# Nanobody variants against a ribonuclease P protein

The nanobody covered a helical face of the ribonuclease P protein component from Hydrogenimonas, together with the edge of a neighbouring β-strand. This surface mixed basic side chains, apolar patches and exposed backbone. The structures and all effects on binding were computed, and nothing was measured at the bench.

Target sequence: MHFESLKRTADFNRVYKSNKRWHDKAFVLFAVPSKKGYGVGFVASKKIGNAVKRARAKRRLRALFLKMAPTLKKGEYVLVAKPPVLELPFSELEKAFNRAIKRLDIGQ

Starting nanobody: QLQLVESGGGLVQAGGSLRLSCTASGSTFVQGWFRQGPGKEREFVAVINVDDGVTYYVDSVKGRFTISRDNAKNTLYLQMNSLKSEDTAVYYCAALGNPATGRLYWGKGTRVTVSS

Modelled complex:
Amino acid sequence: MHFESLKRTADFNRVYKSNKRWHDKAFVLFAVPSKKGYGVGFVASKKIGNAVKRARAKRRLRALFLKMAPTLKKGEYVLVAKPPVLELPFSELEKAFNRAIKRLDIGQ
Amino acid sequence: QLQLVESGGGLVQAGGSLRLSCTASGSTFVQGWFRQGPGKEREFVAVINVDDGVTYYVDSVKGRFTISRDNAKNTLYLQMNSLKSEDTAVYYCAALGNPATGRLYWGKGTRVTVSS
């Protein structure tokens, strides 16, 4: 299955090649530090489920990113959904993101 | 380039109400409100997904604040009821402007002072 939203294939490829990546049970986070501000991409593959489930996964990750963004260093980020993102309480997604921030040293 | 302009801040007595507005100059996909109180770090208040209206709030404002949108006016709102002195802060609007790959944008903020 392909990314329908990959208008910026070069942007995703640049971020995916980063050595700053963290695999959590709810998502995978990739990061590339930058001084230009905050950029983000959201990915949900067929492993998530049908189109409705994939859209819901992306919506949950978007809300999570917006909430957590002030705690992040400027940079480009990609969040790849994993199936548990659909059902975990939002507070657990926050904890997962905080673990990623610590492990990748991307916090302010 | 997305511009966000907040308005509606002011002085209000504890227990009172205030509605903040944030008008966006272009398309948004997820928007939220943050605040920064005196001597504090900026903190999350509320977020809304533009396409389905699903919201999340920080616990301290649940039941008192409501985030909403008027899609025709491209305007985000924060209705703040039962205001407390600890709600005193500069309130910032934030947005992601592209559903697939977006940049984070911030408004300049609007000041809310809750007097006892």

Numbering runs sequentially along each chain and does not follow an antibody scheme. At the start, binder V30, F34, F44, V47 and W106 lay over target R62, A63, L66, K67 and P70. Binder N49, D51, D52 and Y56 met the target's arginines, while binder A100 and G102 paired with the backbone of target F42 and V40. Each mutant was built on the current lead, the best design so far, and compared with it.

## The helical face and the strand edge

The framework swap Y56→F scored far below the starting design. The tyrosine had hydrogen-bonded to target R60 and rested against target A63 and F90. Phenylalanine keeps the ring but lacks the hydroxyl, which suggests that the polar group mattered, although the mutant could not be placed reliably enough to confirm this.

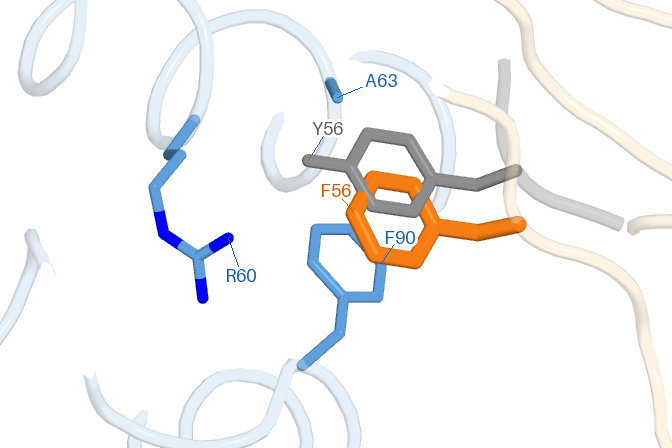
Y56→F beside target R60, A63 and F90, with the old side chain in gray, the new one in orange and target residues in blue. Each close-up shows one of several predicted models, with close polar atoms joined by dashes; the text follows the consensus of the predictions, so the two can differ.

T101→F, in CDR3, had a large positive predicted effect, and this mutant became the current lead. Threonine had only grazed target F12, V40 and G41, whereas the ring settled against all three and against target D11, V15, G39 and V78. It probably filled a largely apolar hollow between helix and sheet. Binder A100 also reached target R8. The gain came despite lost contacts from binder F34 to target K67 and binder W106 to target P70, and even the hydrogen bond of binder Y56 was absent from this model.

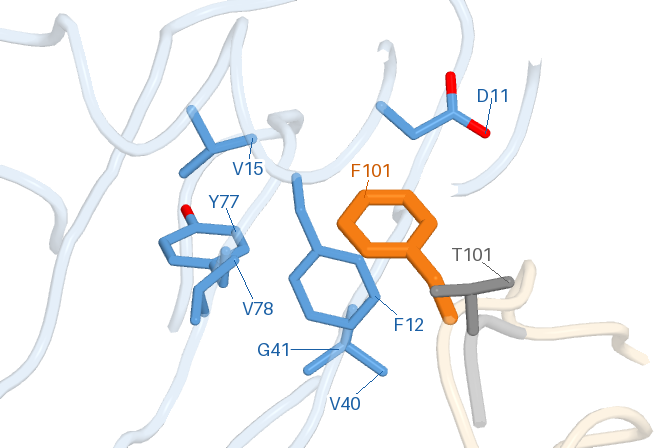
T101→F with target D11, F12, V15, V40, G41, Y77 and V78.

With V30→K, in CDR1, predicted binding was much weaker. Valine had sat against target R62 and L66, and the lysine mutant had no dependable placement. A long, positive side chain would plausibly be unwelcome between an arginine and a leucine.

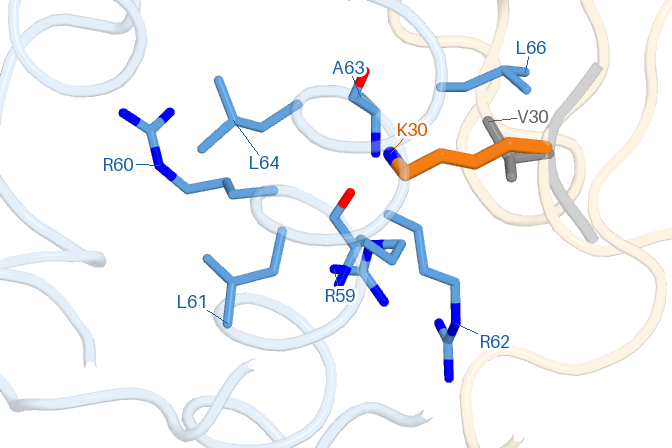
V30→K laid onto the earlier design's pose, with target R59 through L64 and L66.

The opposite charge, V30→E, scored below the current lead. Glutamate formed a salt bridge with target R62 and touched target A63, but gave up target L66. Binder L96 also traded target V40 for R62, and binder A100 left target R8. The new ion pair apparently did not repay the lost apolar packing.

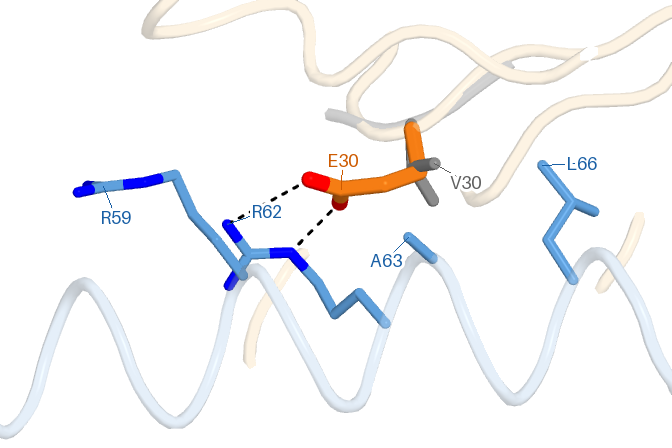
V30→E with target R59, R62, A63 and L66.

Back in CDR3, F101→S weakened predicted binding. Serine merely brushed target S5 and V40, in place of the ring's broad contact. Binder F34 and W106 regained target K67 and P70, but that was not enough. As with threonine, a small polar side chain seemed to leave the hollow unfilled.

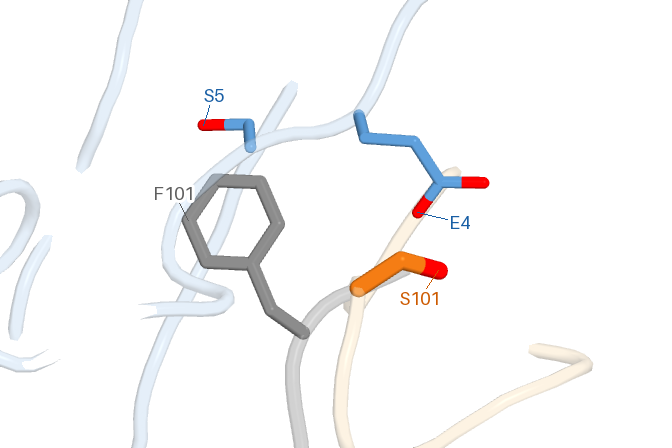
F101→S with target E4 and S5, the old binder laid onto the new pose.

Next door, G102→S scored above the current lead and was carried forward. Both residues made the same backbone hydrogen bond with target V40, so the contacts did not explain the gain. Serine is less flexible than glycine and may have steadied the loop in its paired shape.

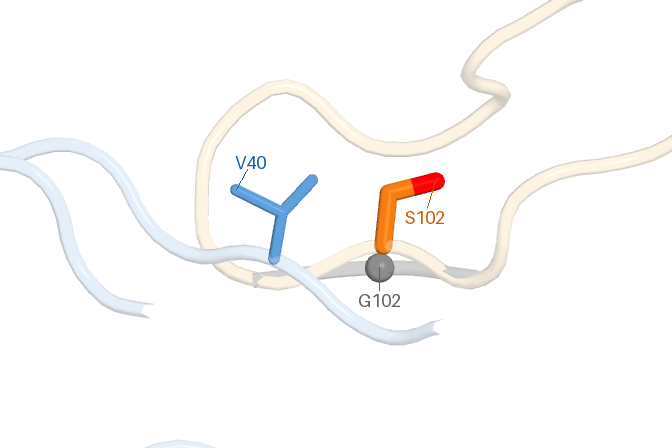
G102→S with target V40.

## The loops around the arginines

For the double swap Q31→M/G97→D, the predicted effect was positive, and both changes joined the current lead. Binder position 31 stayed in marginal contact with target L66, and position 97 had no consistent partner before or after. The one new contact was between binder F29 and target R62. The loops may have settled differently, but neither swap could be credited alone.

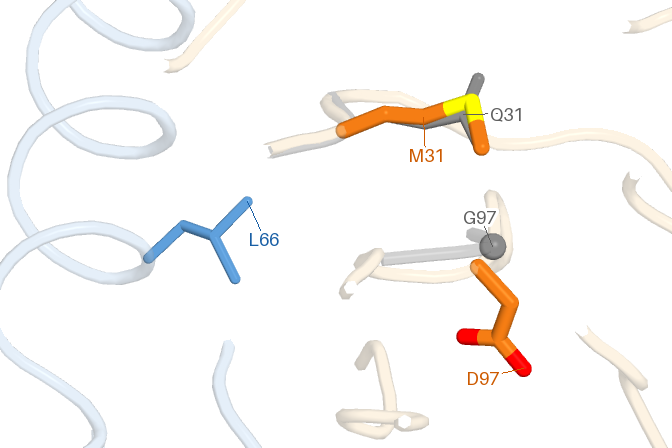
Q31→M/G97→D with target L66.

In CDR2, D52→Y made predicted binding far weaker. Tyrosine still lay against target R59 but could not keep the aspartate's salt bridge. Charge therefore seemed to count for more here than added surface.

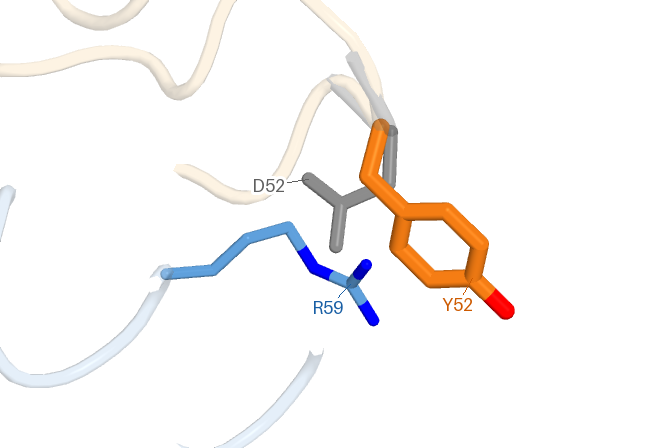
D52→Y with target R59.

F29→T, in CDR1, scored about level with the current lead and was not kept. Threonine touched target R62 as phenylalanine had, so the ring appeared dispensable. The hydrogen bond from binder Y56 to target R60, present again in the current lead, dropped out at no clear cost, as did the contact of binder A100 with target R8.

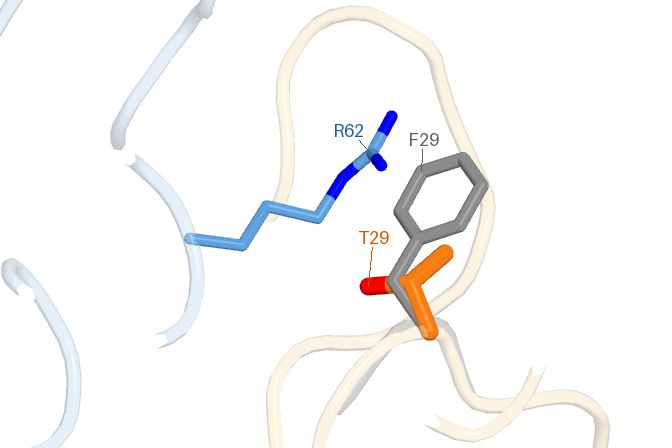
F29→T with target R62.

## The end of the strand pairing

L104→K, late in CDR3, had a strongly negative predicted effect. Lysine kept the leucine's backbone hydrogen bond and packing with target Y38, and also reached target L66 and A69. Elsewhere, binder D51 and L96 gained contacts, while binder N49 lost its hydrogen bond to the backbone of target R59. That loss, or the cost of bringing a charge against apolar residues, may have outweighed the extra contact.

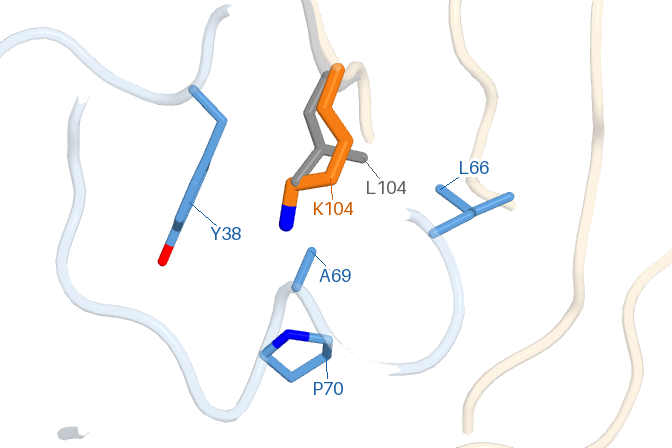
L104→K with target Y38, L66, A69 and P70.

The pair F29→Y/L104→K scored far below the current lead. Tyrosine stayed on target R62, lysine again spread to target L66 and A69, and binder N49 again lost its hydrogen bond. The resemblance to the single mutant pointed to lysine as the likely cause.

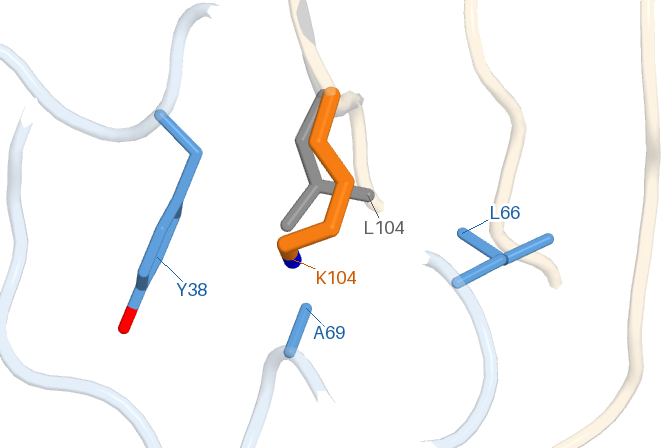
The L104→K swap of the double mutant, with target Y38, L66 and A69.

## The middle of the helical face

Predicted binding was much weaker with N49→D, in CDR2. Aspartate remained against target R59 and gained a salt bridge with target R62, but the hydrogen bond to the R59 backbone disappeared, and binder F34 left target K67. Asparagine's amide can donate a hydrogen bond and a carboxylate cannot, which may be why an acid fared poorly even on this basic surface.

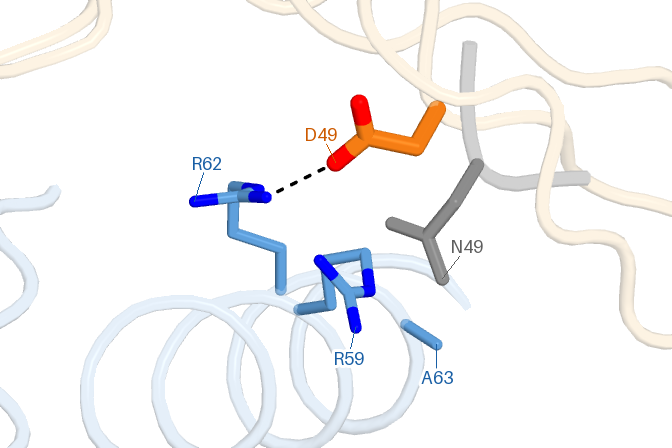
N49→D with target R59, R62 and A63.

At the base of CDR3, A94→F had a large negative predicted effect. Alanine had only skimmed target L66, and phenylalanine found no stable target contact. The nanobody shifted, taking binder V30 off target L66 and binder F34 off target L66 and K67. The ring probably lacked room in the original arrangement.

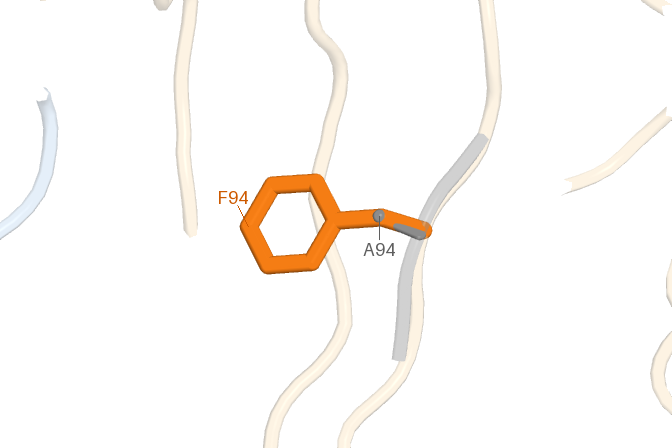
A94→F, the old binder laid onto the new pose, with no target residue near enough to be drawn.

V30→Y scored far below the current lead. Tyrosine kept the valine's partners, target R62 and L66, but contacts changed around it. Binder R42, L96 and N98 gained some, while binder F34 left target K67, binder V47 left target A63, and binder N49 lost its hydrogen bond. Together with the lysine and glutamate mutants, this suggested a site suited to a compact apolar residue.

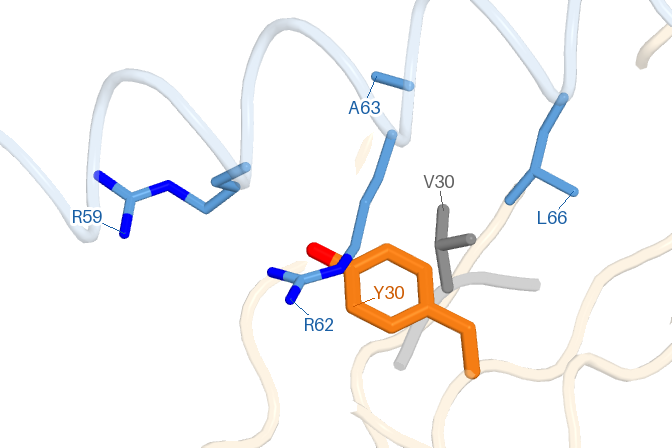
V30→Y with target R59, R62, A63 and L66.

## CDR1 and CDR3

On its own, F29→Y left predicted binding essentially unchanged, and the current lead stayed. Either ring rested on target R62, with no change elsewhere. This supported lysine as the source of the loss in the earlier F29→Y/L104→K mutant.

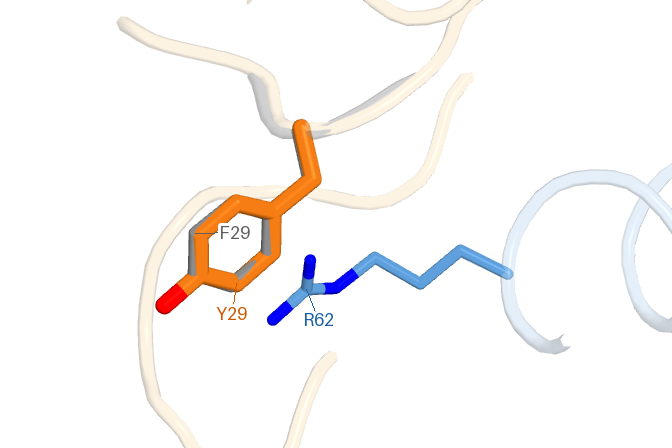
F29→Y with target R62.

The predicted effect of A94→R/S102→T was strongly negative. Alanine had lain near target L66 and serine had paired with target V40, but the mutant gave no trustworthy arrangement to compare. Crowding at binder position 94 would fit the phenylalanine result, though threonine was never tried alone and may have contributed.

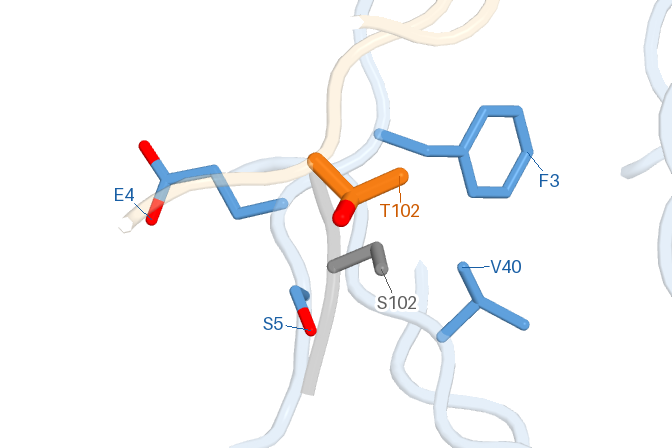
The S102→T swap of the double mutant, with target F3, E4, S5 and V40.

F29→N scored on a par with the current lead and was not adopted. Asparagine maintained the contact with target R62, and binder D51 picked up target R59. Aromatic and small polar residues thus seemed to serve about equally well at this position.

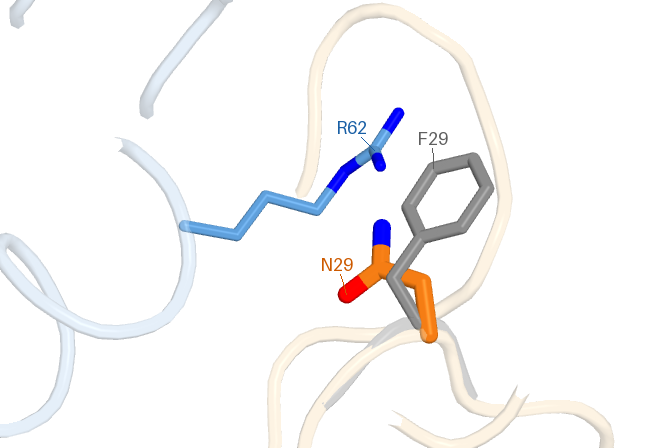
F29→N with target R62.

## The interface as a whole

The best design overall carried Q31→M/G97→D/T101→F/G102→S. It scored far above the start, and its interface was modelled with confidence.

Final nanobody: QLQLVESGGGLVQAGGSLRLSCTASGSTFVMGWFRQGPGKEREFVAVINVDDGVTYYVDSVKGRFTISRDNAKNTLYLQMNSLKSEDTAVYYCAALDNPAFSRLYWGKGTRVTVSS

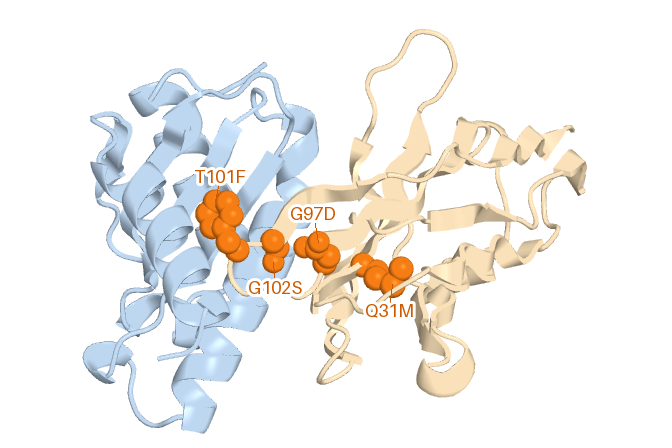
The final complex, with the target in pale blue, the binder in pale orange and the side chains that differ from the start as orange spheres.

Along the target's strand, the predictions favored a CDR3 that combined backbone pairing with apolar packing. The clearest gain came from a large aromatic residue at binder position 101, set against target F12, V15 and V40. Serine was preferred to glycine at binder 102, and leucine to lysine at 104, where the backbone paired with target V40 and Y38. In the final model, binder L96 also lay on target V40, F42 and F65, and binder R103 formed a salt bridge with target E76, though neither was varied. Binder M31 and D97 were supported only as a pair.

On the helical face, the predictions favored a compact apolar residue at binder position 30, a hydrogen-bond donor at 49, an acid at 52 facing target R59, tyrosine at 56 and a small residue at 94. Binder position 29 tolerated every swap tried alone. The models argued against bulk at binder 30 or 94, charge at 30 and lysine at 104, and against gaining a salt bridge with target R62 at the expense of existing packing or a hydrogen bond to the target's backbone.